Side-chain and backbone chemistry at the strand edge of a BTB domain

An exposed strand poses a double chemical problem: a partner must replace the water around its polar backbone while accommodating the oily and charged side chains nearby. The site considered here, on a BTB domain-containing protein from Cellia, sets such a strand among helices and loops. All structures and binding effects below are computed rather than measured, and may be mistaken.

Target sequence: MCKGFHSLQRDGQMVDVTIAAGGKIFKAHKLVLSVCSPYFQKIFLEHPSQHPILFMTDVNSHHMAGLLDFMYSGQVNVKYEDLPNFLKVAEALQVKGLHGEVGSLPVRTRRR

Starting minibinder: GPPPVTILMPPVIVPLRPKKGKPPEVRVVPVYITVPVGASDEEIERAYRRRKRRIVREVEEEQAAAQ

Folding the sequences together gives this model.
């Protein structure tokens, strides 16, 4: 159950990656991050480790927490004033489903 | 014909009901649509708009049901 993964993450159970961002430490599951983010997937596949520690430069703890909530639960509540910065970080980390509509023409680029 | 495809579109941003003493929040919800292979831009746009409206309605209903 996807909700079960979130409970395990909150309780720090079966976690196999540590993320340091904005002076805070987050523990998570490589599998969840890899499915939700090609950025993280590439890191874990190219640099295998039993428990990597990722130091996230230029990602504050507030944004990292929100991105983890999104990856584990499929949606996230953010402060309206912080939304543009949150989406910018999500794009940099290639978090699926969080590309903003602003400045995007998504329909034409998906045709084959 | 070939099976339909699922396309990940830009997320929908849904304003949330204000809570006393808290800054305004929005919910960010991803949008997936399923369309036939070769669907026109118009078909894709209609499916996207329909899915967004459904998501907004569901979030609003969830907020209305909260105690």
């Amino acid at each position: 159950m996807c909700k079960g993964f979130h409970s395990l993450q909150r309780d720090g159970q079966m976690v196999d990656v540590t993320i340091a961002a904005g002076g805070k430490i987050f523990k998570a599951h490589k599998l969840v991050l890899s499915v939700c983010s090609p950025y993280f997937q590439k890191i874990f596949l190219e640099h295998p480790s039993q428990h990597p520690i990722l130091f996230m430069t230029d990602v504050n703890s507030h944004h990292m927490a929100g991105l983890l909530d999104f990856m584990y639960s499929g949606q996230v509540n953010v402060k309206y004033e912080d939304l543009p910065n949150f989406l910018k970080v999500a794009e940099a980390l290639q978090v699926k489903g969080l590309h903003g509509e602003v400045g995007s023409l998504p329909v034409r680029t998906r045709r084959r | 014909g070939p099976p339909p495809v699922t396309i990940l579109m830009p997320p929908v941003i849904v304003p949330l009901r204000p809570k006393k003493g808290k800054p305004p929040e929005v919910r960010v919800v991803p949008v997936y649509i399923t369309v036939p292979v070769g669907a026109s831009d118009e078909e894709i746009e209609r499916a996207y708009r329909r899915r967004k409206r459904r998501i907004v309605r569901e979030v609003e209903e969830e907020q209305a049901a909260a105690q």

The binder has 67 residues, and every target residue discussed is numbered 70 or higher. Initially, the binder's third strand pairs with target V76 and V78, while its first strand and the following loop meet target K96 to L98. Each round alters the parent sequence, the best design so far.

Round 1 makes the loop swap P10A, where proline grazes target H99, G100 and R110. The predicted call is little change in binding, and the parent stays. Alanine brushes G100 and E101, the binder shifts, and its M9 settles against target L105, perhaps compensating for the lost ring.

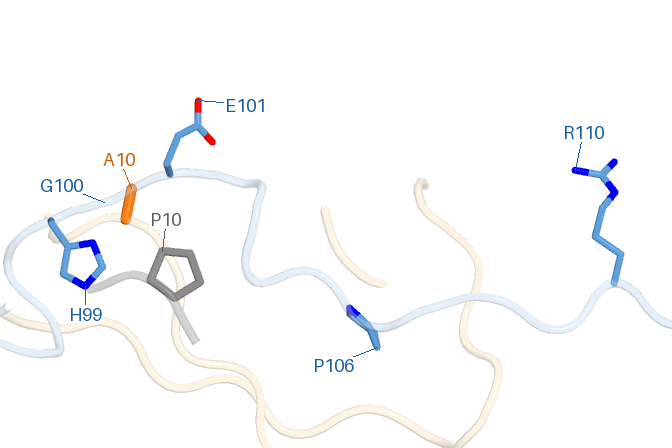
P10A near target H99, G100, E101 and R110, with the old side chain gray, the new one orange and target residues blue. Each close-up shows one of several predicted models, with close polar atoms joined by dashes; the text follows the consensus of the predictions, so the two can differ.

Round 2 combines E25R, at a third-strand position against target V78, with A39D, in a loop without lasting contact. The variant is predicted to bind more loosely. R25 keeps V78 and D39 skims R111, but the binder shifts and its L8 loses target K96. Repulsion between arginine and target K79 is possible, though neither swap is isolated.

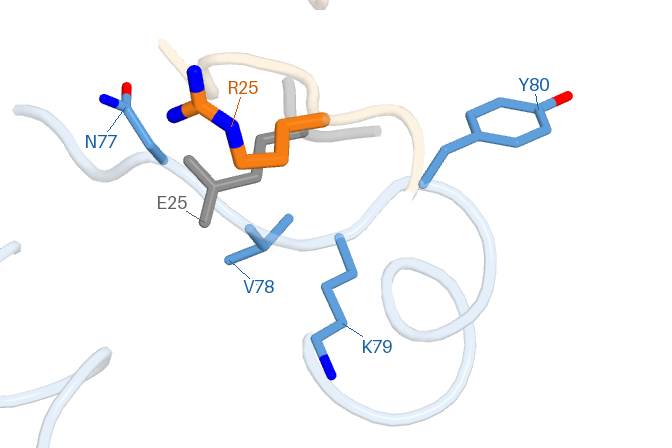
E25R beside target N77, V78, K79 and Y80.

Round 3 pairs L8V with V28T. First-strand L8 rests on target K96 and G97, while third-strand V28 pairs with the V76 backbone and touches V76 and L98. The change seems to hurt predicted binding greatly, and no reliable arrangement emerges. Threonine may bring an unsatisfied hydroxyl into an oily patch, while valine shortens the reach of position 8.

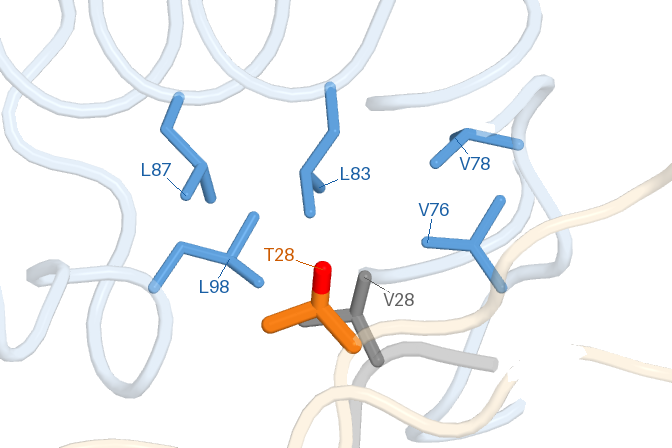
V28T overlaid on the parent's pose, near target V76, V78, L83 and L98.

Round 4 again shortens the leucine facing target K96 and G97, combining L8V with D41P, where a helical aspartate forms a salt bridge with target R111. The prediction is reduced binding. In a shifted pose, V8 only brushes G97, H99 and E101, and the bridge disappears. Either loss could matter, as could proline's constraint on the helix.

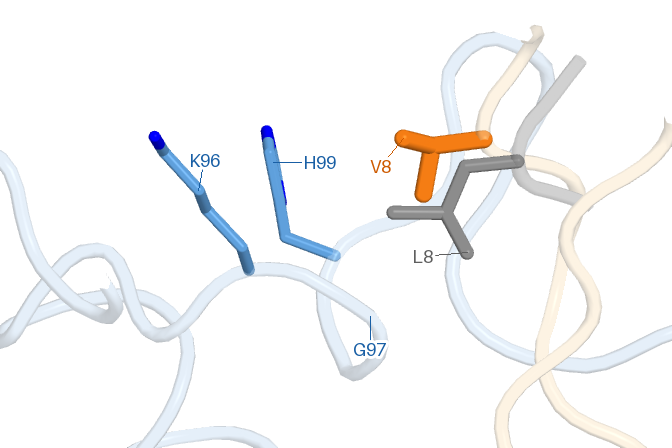
L8V beside target K96, G97 and H99.

Round 5 alters the helix with D41A and E45F, replacing the partner of target R111 and a glutamate without steady contact. Modelled binding is far looser, and the binder cannot be placed with confidence. Losing the bridge or exposing an aromatic ring might be responsible.

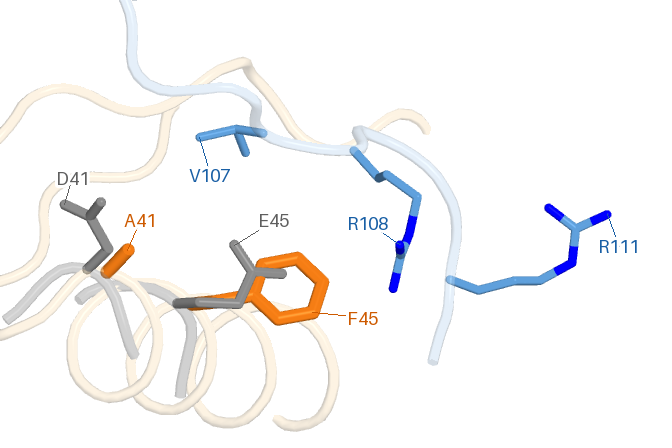
D41A and E45F near target V107, R108 and R111.

Round 6 tries P10L at the loop proline that grazes target H99, G100 and R110. The swap seems to hurt predicted binding, leaving the pose uncertain. Since alanine is tolerated here, leucine's bulk is a likelier cause than the missing ring.

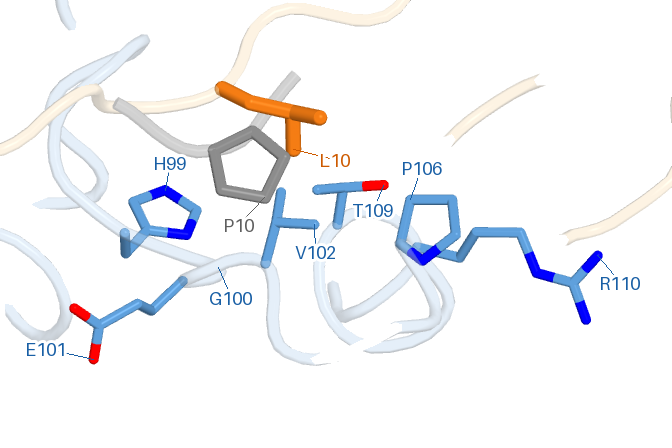
P10L near target H99, G100, E101 and R110.

Round 7 introduces V26Q and R27L in the third strand. V26 pairs with the target V78 backbone and touches Y80 and L83; R27 lies along Q75 and hydrogen-bonds to N77. The predicted call is sharply reduced binding, with no dependable pose. The swaps plausibly invert the chemical pattern, offering an amide to hydrophobic neighbours and a hydrocarbon to polar ones.

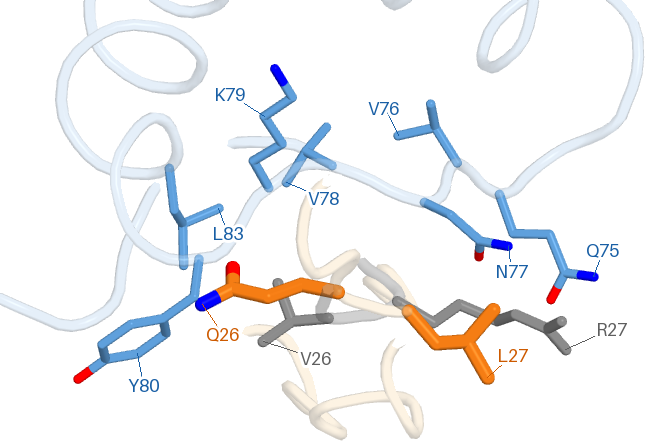
V26Q and R27L overlaid on the parent's pose, near target Q75, N77, Y80 and L83.

Round 8 makes R27H alone, replacing the arginine that engages target Q75 and N77. The variant is expected to bind far more loosely, and its placement is unresolved. Histidine is shorter and mostly neutral, so it probably cannot reproduce arginine's reach and hydrogen bonding.

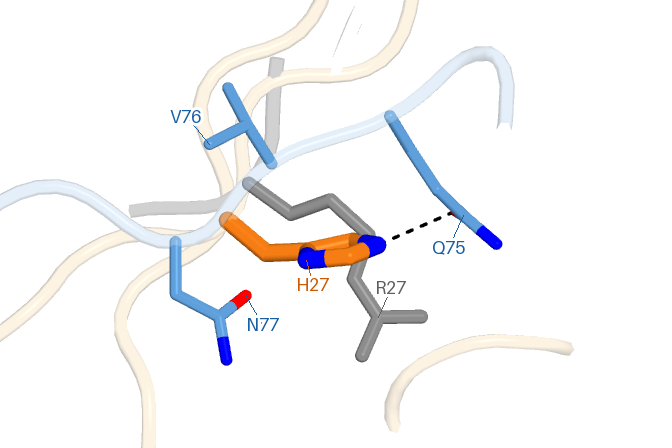
R27H beside target Q75, V76 and N77.

Round 9 combines first-strand I7R with the loop swap V37A; neither original residue holds a target contact. The change seems to help predicted binding, and both swaps enter the parent sequence. The binder shifts, R7 lightly meets target G103 and S104, and A37 remains unengaged. These slender contacts do not explain the gain.

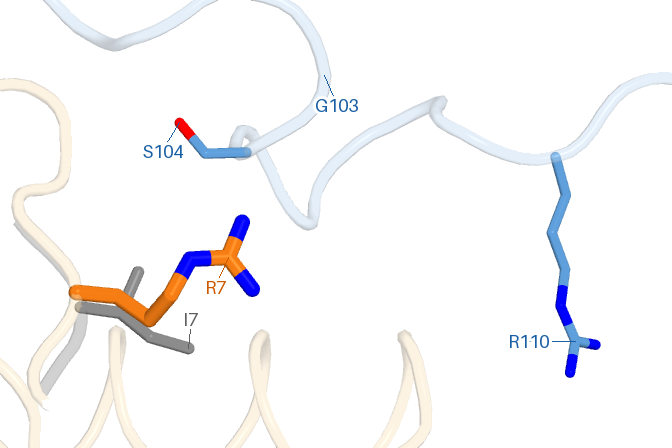
I7R near target G103, S104 and R110.

Round 10 pairs L8Q with Y48M. L8 now rests on target K96, G97 and E101, while helical Y48 has no stable partner. The prediction is reduced binding. Q8 keeps G97 and E101 and hydrogen-bonds to the G97 and H99 backbones, but leaves K96; binder P11 loses G97, and M48 remains unengaged. The new bonds may not repay the cost of stripping water from glutamine.

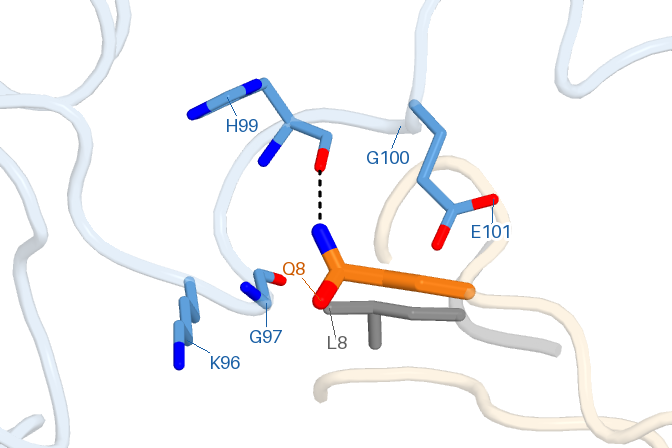
L8Q among target K96, G97, H99 and E101.

Round 11 makes the helix swaps D41Q and E45I, where D41 now merely skims target P106 and E45 has no regular contact. The variant is predicted to bind much like the parent, which is retained. Neither new residue engages the target. With the R111 bridge already absent, there is probably little to lose.

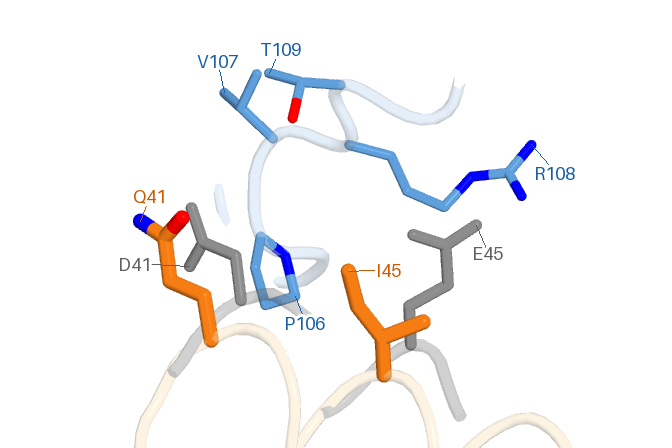
D41Q and E45I near target P106, V107, R108 and T109.

Round 12 combines L16R, in a loop against target N77, with R27K, at the arginine engaging Q75 and N77. The change seems to hurt modelled binding. R16 still touches N77 and K27 still touches Q75, but the hydrogen bond to N77 is gone. Positive charge alone thus appears insufficient at position 27, although L16R may contribute.

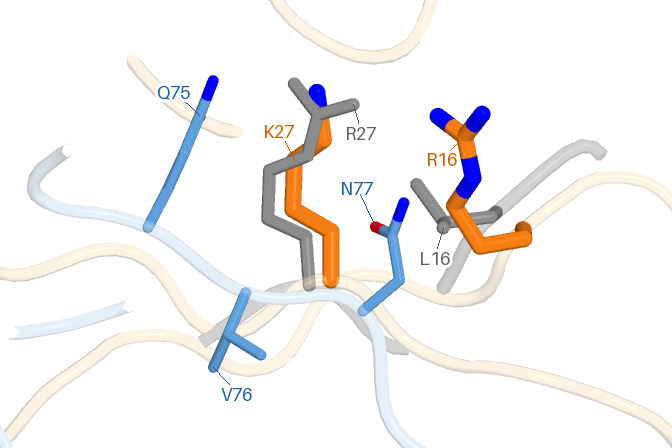
L16R and R27K beside target Q75, V76 and N77.

Round 13 introduces M9L, in the loop against target L105, and V26L, at the strand valine touching V78, Y80 and L83. The predicted call is reduced binding. L26 keeps its backbone bond and its contacts with Y80 and L83, but no longer nestles against V78. L9 adds S104, binder R7 bonds to the target G103 backbone, and binder Y48 reaches L105. Valine's compact fit and strand preference may outweigh these additions, but M9L could also be responsible.

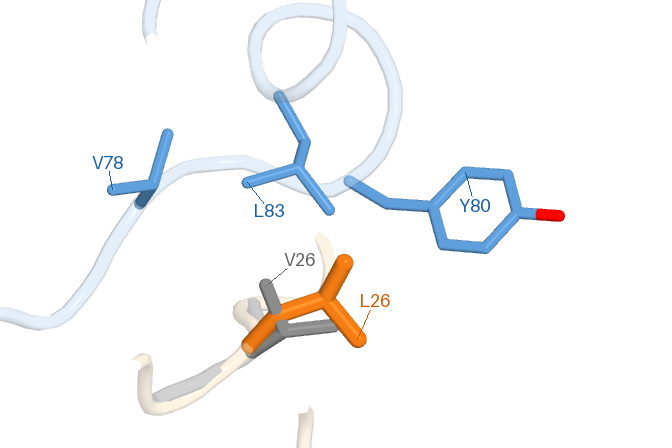
V26L among target V78, Y80 and L83.

Round 14 pairs P4L, at a first-strand position without steady contact, with E25Y, where glutamate lies against target V78. The variant is predicted to bind more tightly and becomes the parent. Y25 spans N77, V78 and K79, binder P24 settles onto target Y80, and L4 stays unengaged. The ring's broader coverage is a plausible cause, though P4L could act through the binder's fold.

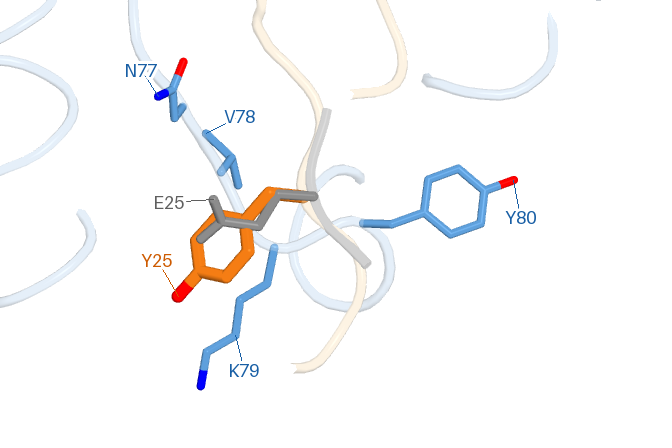
E25Y, with the earlier binder overlaid on the new pose, beside target N77, V78, K79 and Y80.

Round 15 makes P30A just beyond the third strand, where proline sits against target F70 and G74. The swap seems to help predicted binding greatly and is carried forward. Alanine keeps those contacts and adds a backbone hydrogen bond with G74. Binder V29 now touches target Q75, while V28 loses its packing against V76 and L98 but keeps its backbone bond. Proline lacks an amide hydrogen, so supplying one probably lets the strand pairing extend.

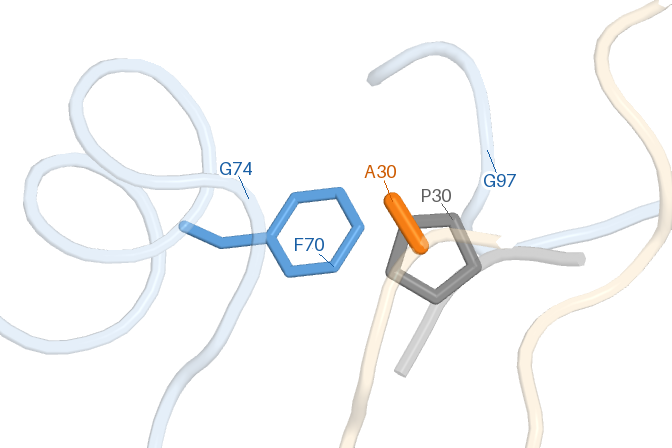
P30A near target F70, G74 and G97.

Round 16 combines M9I, at a loop residue now skimming target G97, with second-strand I13V, where isoleucine touches L83 and L105. The prediction is reduced binding. I9 still skims G97, but V13 loses L105, even as binder D41, I44 and Y48 meet target V107, P106 and L105, respectively. Shorter hydrophobic reach may be the cost, though branching at position 9 could also matter.

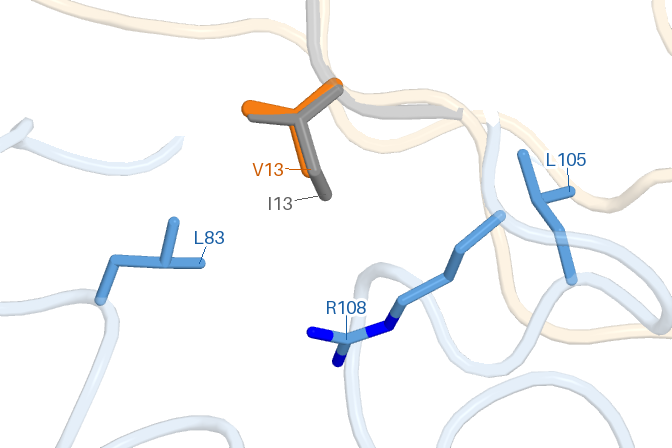
I13V near target L83, L105 and R108.

Round 17 introduces P24V and R27Y. Loop residue P24 lies against target Y80 and bonds to its backbone, while R27 engages Q75 and N77. Binding is expected to be far looser, and no trustworthy pose results. The effect of R27H suggests that losing arginine could suffice, without excluding a cost from P24V.

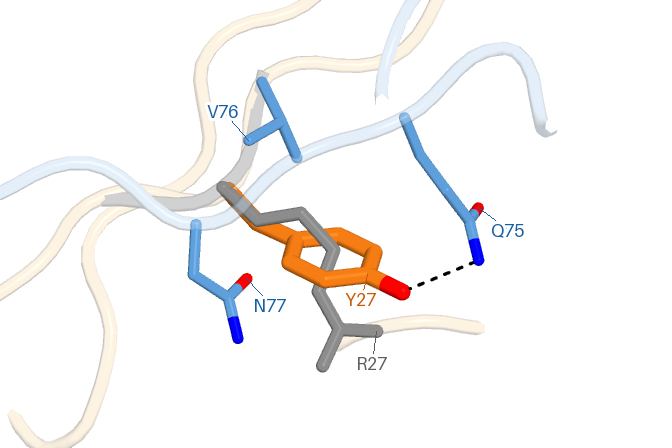
R27Y beside target Q75, V76 and N77.

Round 18 tries Y25V at the strand tyrosine spanning target N77, V78 and K79. The swap seems to do little to predicted binding, and the parent stays. Valine touches only N77, while binder P10 and P24 lose their packing against target E101 and Y80. The ring therefore appears dispensable, perhaps because valine's strand preference offsets its smaller surface.

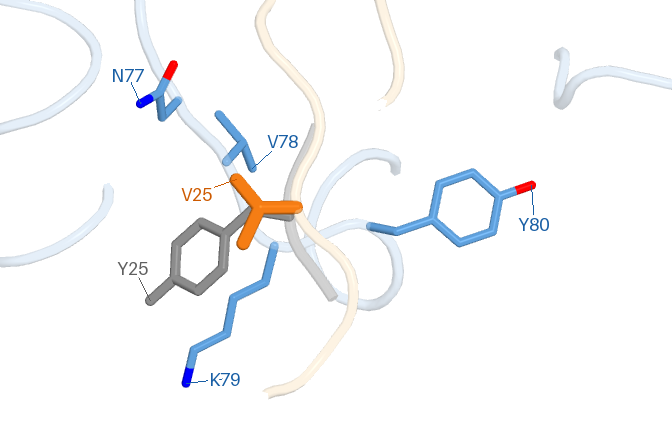
Y25V beside target N77, V78, K79 and Y80.

The best design carries P4L, I7R, E25Y, P30A and V37A. It is predicted to bind far better than the starting sequence, through a confidently modelled interface.

Final sequence: GPPLVTRLMPPVIVPLRPKKGKPPYVRVVAVYITVPAGASDEEIERAYRRRKRRIVREVEEEQAAAQ

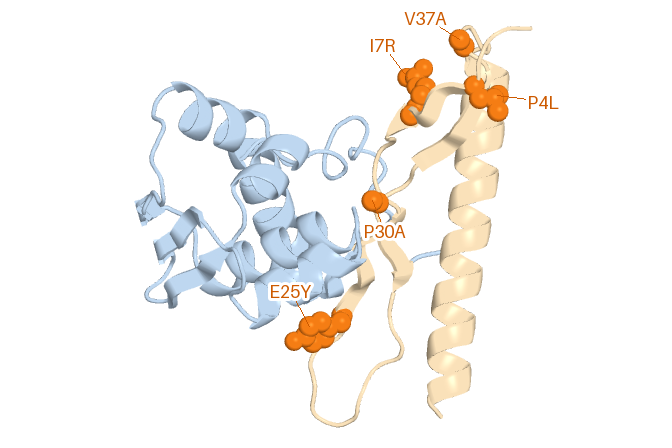
The whole final complex, with the target pale blue, the binder pale orange and side chains that differ from the start as orange spheres.

The predictions favor a binder whose backbone at positions 24, 26, 28 and 30 pairs with target Y80, V78, V76 and G74. The clearest lessons, each resting on an isolated swap, are a small residue with a free backbone amide at 30 and arginine at 27, facing target Q75 and N77. Position 25 accepts tyrosine or valine, and position 10 proline or alanine. Paired swaps more tentatively support valines at 26 and 28, leucine at 8 against target K96 and G97, and isoleucine at 13 against target L83 and L105. The changes to avoid, on these predictions, are proline at 30, replacement of R27, bulk at 10, and polar or shortened side chains at the hydrophobic contacts made by positions 8, 13, 26 and 28.